The target is the tRNA threonylcarbamoyladenosine biosynthesis protein TsaE from an Acidobacteriota bacterium.

Target sequence: MGEIFPEEVQTDSAAATRAWGSRLAGHLGAGSVVLLFGELGAGKTCLVKGIAAGLGLDPRRVHSPSFIMVNCYEGQPPLNHVDLYRLEEGEDFSDLGLEELFRGTGVTVVEWAERLPVQARPLPRWEIELEHAGADNRRLRLHILSAHQPFR

Starting minibinder: MSKEYKLTLKEMRRVKKGRKKLMREIVEKGDAKEVIDKYFDSAGAKFFFKIVLKAYGLEKYLGEDDQ

Here is the predicted structure of the unmutated complex.
């Protein structure tokens, strides 16, 4: 992986957050897992729309969850949009079969990844922390965690 | 237009709860379609269970279009 992509950025609009996500998508491939952390309204779904656009999907089809936990979009690669917001405290994540998605060939993006126990977070993975930074500004921090494998 | 499949928490749990029994039944019958259609009503749940089958190396029991 090149070192062109910034590990931390501040965006000043939803459009800027979507643009960052679209550029990030250029670094994602089959089997990539992206875990999103951050408070309500920090821009997680906006970022997913950007990633979707960068993967060649229509970002307008990406929506905030209601009773939907997983939305899978066909594509090359497919996009699996997971939102753990509705996962209640004390529920066992192993009841959900998320590991099967992680092992697949799609790009899997998980909102509210705080709900996913650390031992269930796959390697390799991309972690993105989103924070409010005043007004319409957001701060995005990227951390890439690799398995113990050589680079290709 | 790309197809999309939506799953609720309830559907995710149903797939998880049934997976061991259903995989055993699929292996015994040699065919997944009838078992999946009998147990699941929603396109999302059926799609997700097919992902589960692939993750467990059981895709040979799916139709060619689903492999």

All structures here are computed, and each sequence change is judged by how a structure prediction model scores the interface, so nothing has been measured.

The first mutant carries F48M, in the binder's third helix, and it is superior to the starting design by the score. The phenylalanine lies against the target's G97 and L101, while the methionine keeps only L101. Elsewhere, the binder's L9 picks up a contact with the target's L87. Methionine is still hydrophobic but is slimmer and more flexible than an aromatic ring, so it may let the helix settle more comfortably. This mutant becomes the reference, the design that new replacements are made on and compared with.

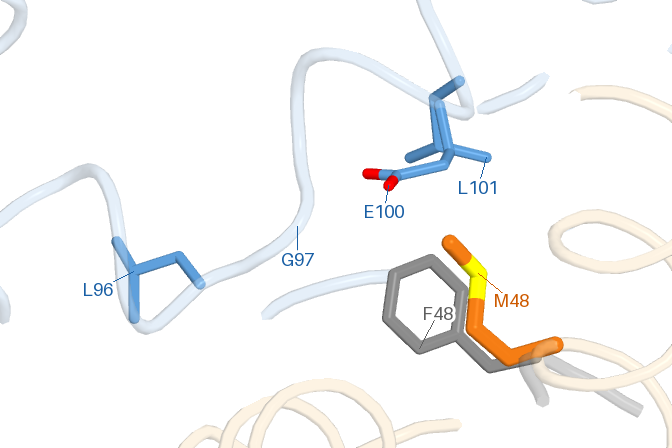
F48M beside the target's L96, G97, E100 and L101, with the old side chain in gray, the new one in orange and target residues in blue. In every panel, a dashed line is a polar contact in that particular model; the text counts only contacts that most of the models share.

Pairing K6R in the binder's strand with K16E in its first helix gives a mutant that is far inferior by the score. The model cannot place it on the target with confidence, so there are no new contacts to read. In the reference, K6 rests against the target's I68 and N71. The binder's K16 hydrogen-bonds to the backbone of the target's S94, touches D95 and forms a salt bridge with E99. A glutamate among those acidic residues would plausibly be repelled, though the arginine may share the blame.

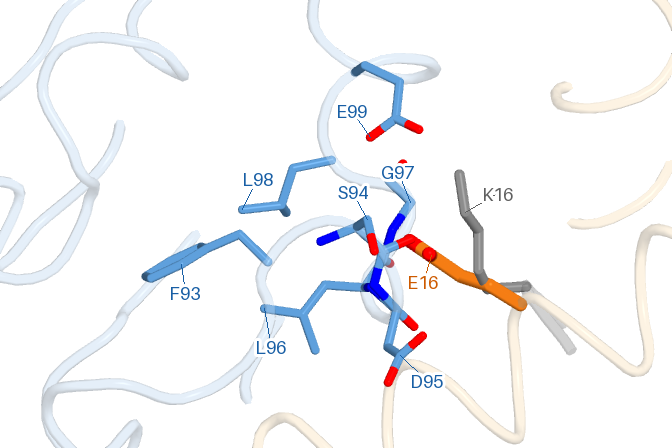
K16E, overlaid on the reference's pose, near the target's S94, D95 and E99.

F47L, in the third helix, is inferior by the score. Both phenylalanine and leucine touch the target's C72, but two contacts disappear elsewhere: the binder's L9 leaves the target's L87, and its K16 loses the salt bridge to the target's E99. A smaller side chain may cover the surface around C72 less well, with consequences for how the whole binder sits. The phenylalanine stays.

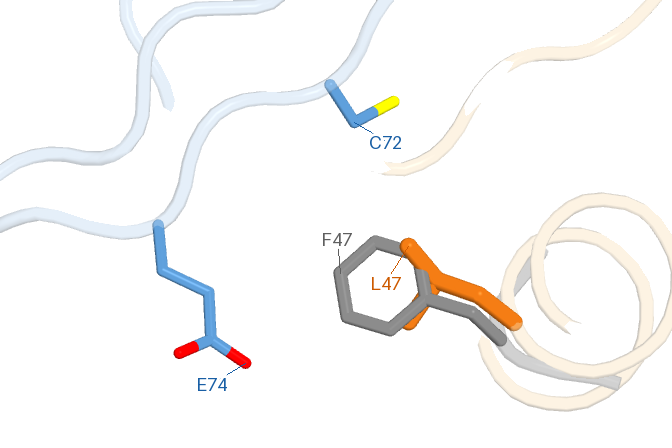
F47L next to the target's C72 and E74.

With Y5K and L7V together in the binder's strand, the score is essentially unchanged. Lysine gives up the tyrosine's side-chain hydrogen bond and packing with the target's E74, and valine touches the target's V70 just as leucine does. Both positions keep their backbone hydrogen bonds, position 5 to the target's C72 and position 7 to its M69 and V70. The binder's M12 and K16 gain contact with the target's L96, while K16 loses its salt bridge to E99. Strand pairing runs through the main chain, which may be why these side chains can change at no net cost. Neither replacement is kept.

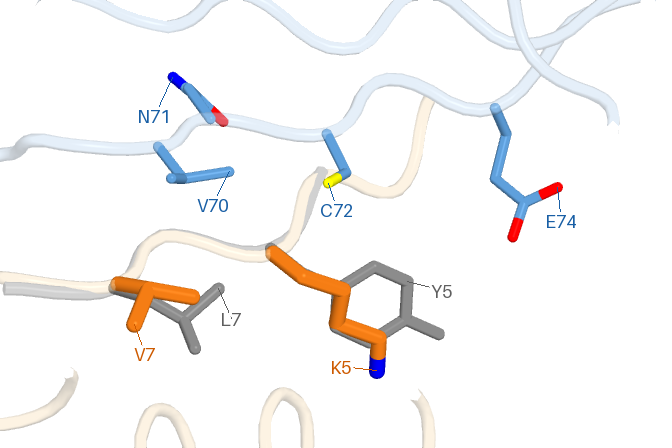
Y5K and L7V along the target's V70, N71, C72 and E74.

Next come L9A and K16R, both in the first helix. By the score this mutant is far inferior, and it has no reliable predicted position on the target. The reference's L9 sits against the target's M69 and L87, a hydrophobic patch that alanine would struggle to reach. Arginine preserves the charge of the binder's K16, but its broad, flat tip may not suit the site by the target's S94, D95 and E99. Either change could be responsible.

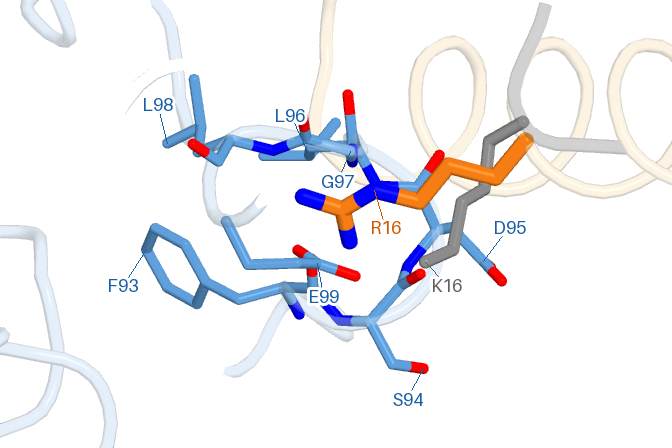
K16R, superimposed on the reference's pose, with the target's residues F93 through E99.

The mutant combining Y5F and F47M comes out inferior by the score. At binder position 5, the ring still lies on the target's E74 and the backbone still pairs with C72, but the hydrogen bond to E74 goes with the hydroxyl. At position 47, methionine keeps the contact with the target's C72. New contacts from the binder's K16 and I51, to the target's L96 and E100 respectively, do not rescue it. Since F47L is also inferior, losing the ring at 47 is a reasonable suspect, although this pair cannot prove it.

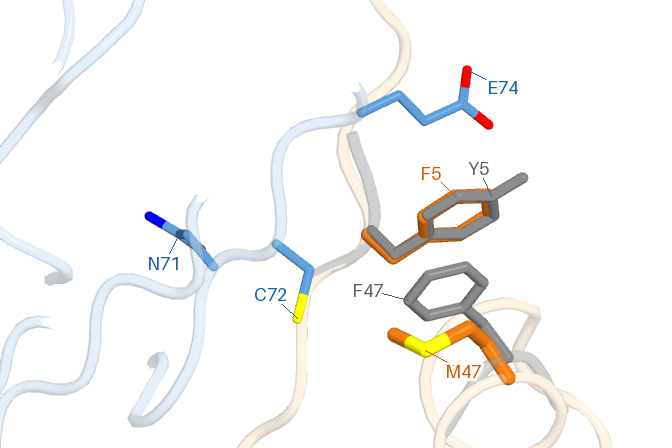
Y5F and F47M around the target's N71, C72 and E74.

K3L, in the loop before the strand, together with L9E proves far inferior by the score. The model finds no convincing way to dock this mutant. In the reference, K3 lies against the target's E74 and shares a backbone hydrogen bond with it. Leucine could still make that bond but would remove a positive charge beside an acid. L9E, meanwhile, puts a carboxylate where leucine meets the target's M69 and L87. Both mutants that give up L9 fare badly, which suggests that the position needs a sizable hydrophobic residue, but each also carries a second replacement.

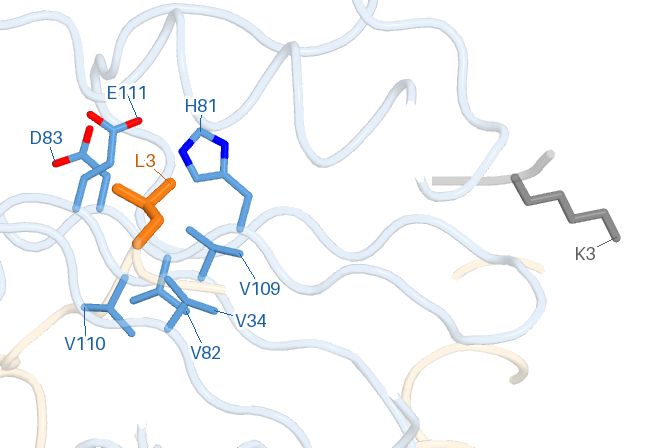
K3L, laid over the reference's pose, with the target's V34, H81 to D83 and V109 to E111.

Y39H, in the binder's second helix, leaves the score about level. Neither side chain has a lasting contact with the target, so there is little interface chemistry to change. The binder's L7 loses its side-chain contact with the target's V70, at no evident cost, and the reference stays as it is.

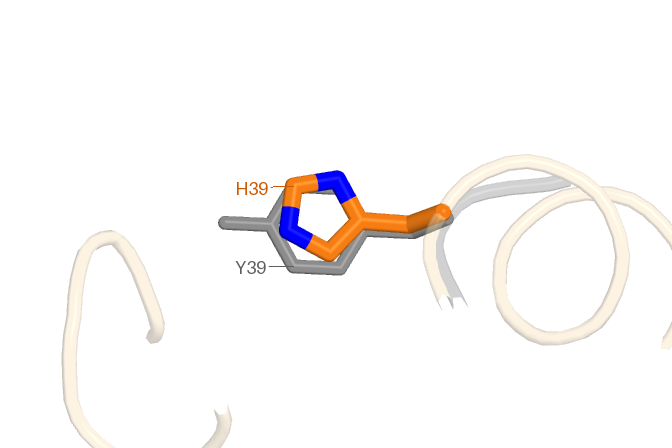
Y39H, with no target residue near enough to draw.

A mutant with E4R in the strand and K16R in the first helix is far inferior by the score, and its placement on the target is too uncertain to interpret. The reference's E4 forms a salt bridge with the target's R61 and leans on Y73, so an arginine there would set positive charge against positive charge. K16R has now appeared in two badly scoring mutants. The site may prefer lysine specifically, but each time the accompanying replacement offers an explanation of its own.

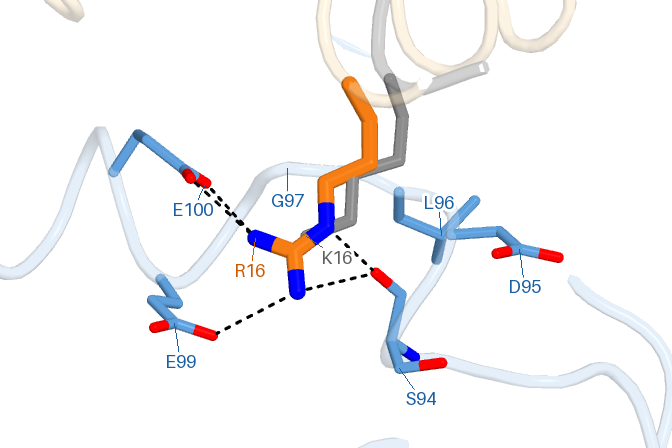
K16R near the target's S94, D95, E99 and E100.

F47W and I51Y, one turn apart on the third helix, make a mutant that is superior by the score. Tryptophan keeps the contact with the target's C72, extends to E74 and P78, and hydrogen-bonds to E74. At binder position 51, isoleucine only grazes the target's E100 and L101. Tyrosine lies against L101, G104 and G106 and forms hydrogen bonds with N80 and with the backbone of L101 and G106.

Nearby, the binder's A55 now meets the target's R103, and its Y56 hydrogen-bonds to the target's E100. The binder's L9 trades the target's L87 for L96. Both new side chains combine a broad ring with a polar group, which probably suits a surface that mixes hydrophobic patches with exposed hydrogen-bonding partners. Their shares of the gain cannot be separated, and both pass into the new reference.

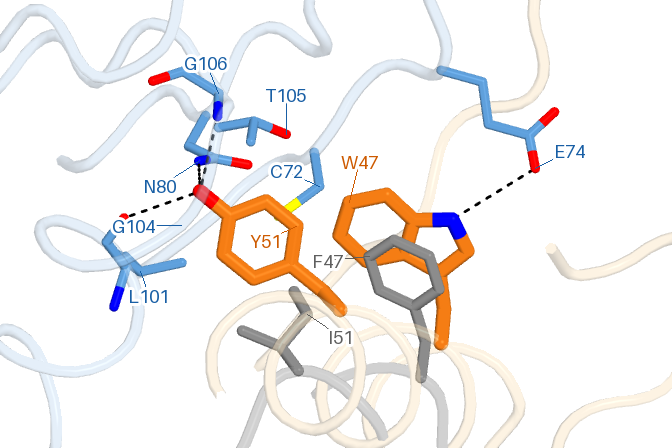
F47W and I51Y among the target's C72, E74, N80, L101 and G104 to G106.

The single replacement M48W is far inferior to that reference by the score. Tryptophan keeps the methionine's contact with the target's L101 and adds E100, while the neighboring binder residue W47 loses the target's P78. There are gains elsewhere too, from the binder's L7 and M12, so the contacts alone do not explain a drop this large. Methionine has now outperformed both phenylalanine and tryptophan here, which suggests that a bulky, rigid ring fits this spot poorly.

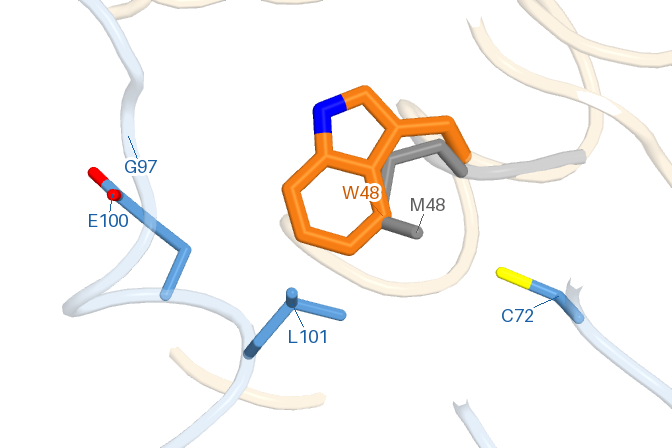
M48W with the target's C72, G97, E100 and L101.

The score rates L7I plus A55V as superior. In the binder's strand, isoleucine retains the backbone hydrogen bonds to the target's M69 and V70 and adds side-chain contacts with V70 and C72, which the reference's leucine lacks. In the third helix, valine touches the target's R103 as alanine does. The binder's Y51 gains a hydrogen bond to the backbone of the target's T105, though it, W47 and Y56 each shed a packing contact.

Isoleucine branches close to the backbone, a shape that favors strands, and it may fill this space better. Valine at position 7 has the same branching and brought no net gain alongside Y5K, so branching may not be the whole story, and A55V could contribute. The reference takes on both replacements.

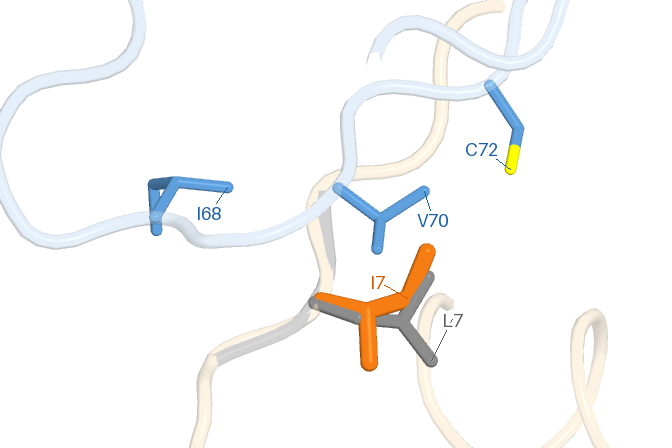
L7I beside the target's I68, V70 and C72.

Putting S2P near the binder's N terminus and Y56R in its third helix yields an inferior score. Serine and proline both make only faint contact with the target. The tyrosine lies against the target's E100 and hydrogen-bonds to it, whereas arginine forms a salt bridge with E100 but also comes close to the positive R103. The binder's K16 loses its own salt bridge to the target's E100, and its R19 gains one with E99. Repulsion from R103 and the loss of the ring may outweigh the new ion pairs, though an effect of the proline cannot be excluded.

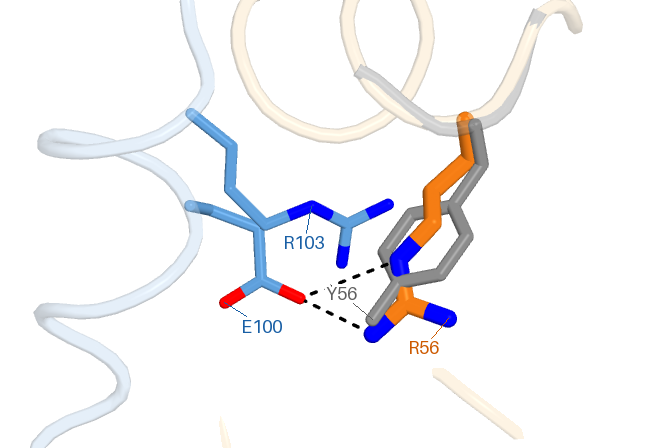
Y56R with the target's E100 and R103.

M1P makes no real difference to the score. The binder's first residue goes from resting on the target's R61 to just brushing it. Chain ends tend to be mobile, so this contact probably counts for little, and the methionine remains.

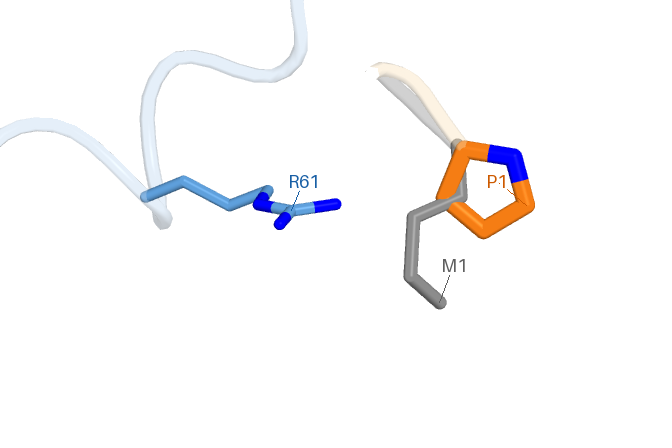
M1P next to the target's R61.

Two charge reversals, E28K in the first helix and E59K in the loop after the third, score about the same as the reference. Neither position engages the target consistently before or after. Charge seems to matter little away from the interface, and the pair is not adopted.

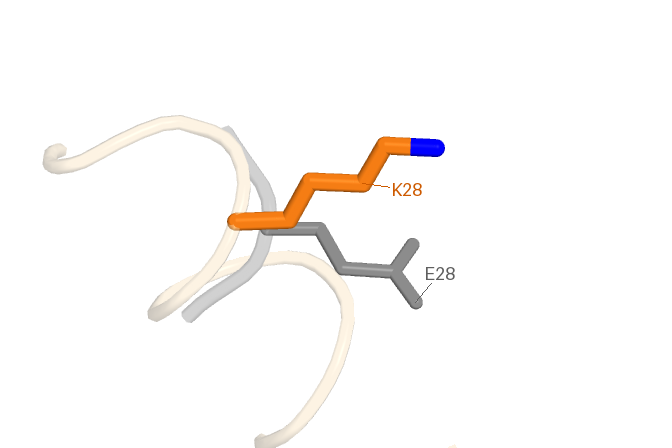
E28K, with no target residue within drawing range.

Y5N, in the binder's strand, is inferior by the score. Asparagine keeps both the backbone pairing with the target's C72 and a hydrogen bond to E74, but it no longer lies against E74 as the ring does. A hydrogen bond alone therefore seems insufficient. Lysine also lost that packing, without a net penalty, so its charge or the accompanying L7V may have compensated in the earlier background.

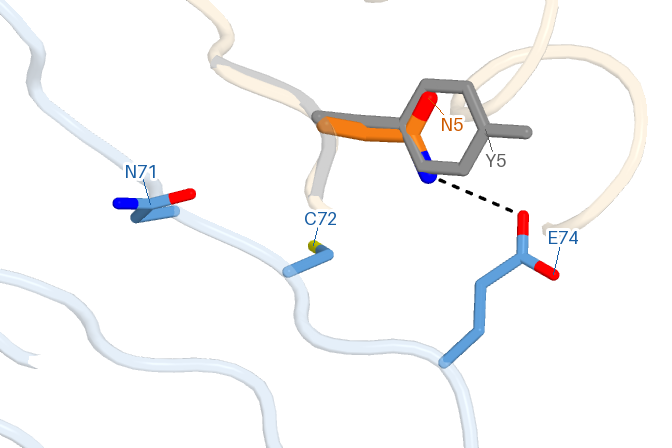
Y5N alongside the target's N71, C72 and E74.

The best design overall carries L7I, F47W, M48, installed by F48M, I51Y and A55V. It is far superior to the start by the score, and its interface is predicted with confidence.

Final sequence: MSKEYKITLKEMRRVKKGRKKLMREIVEKGDAKEVIDKYFDSAGAKWMFKYVLKVYGLEKYLGEDDQ

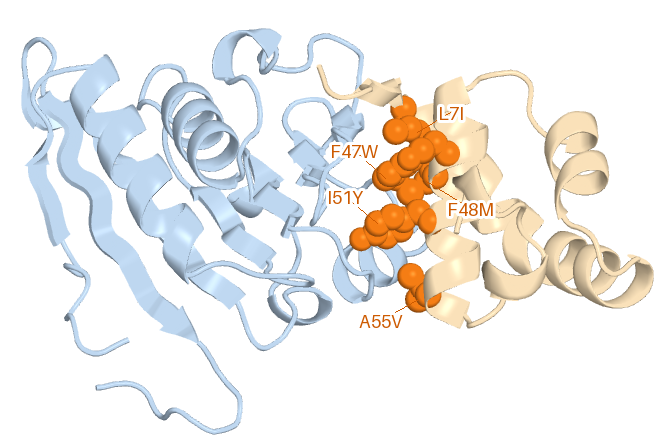
The final complex, with the target in pale blue, the binder in pale orange and the side chains that differ from the start as orange spheres.

For this target, the predictions favor a binder whose residues 3 to 7 pair through the backbone with the target's M69, V70, C72 and E74, with tyrosine at binder position 5 and isoleucine at 7. In the first helix, the binder's hydrophobic L9 and M12 cover the target's M69, V70 and L96, while its positive R13, K16 and R19 face the target's acidic E91, D95 and E100.

On the third helix, the favored combination is tryptophan at 47 over the target's C72, flexible methionine at 48 against L101, and tyrosine at 51 reaching N80 and the backbone of L101, T105 and G106. Valine at 55 and tyrosine at 56 meet the target's R103 and E100.

The clearest things to avoid, by these predictions, are a bulky ring at binder position 48, leucine at 47 and asparagine at 5. Paired replacements also argue, less directly, against shrinking or charging L9, replacing K16, and placing arginine at 4 or 56 near the target's own arginines. Binder positions 1, 28, 39 and 59 tolerate the replacements tried but gain nothing from them.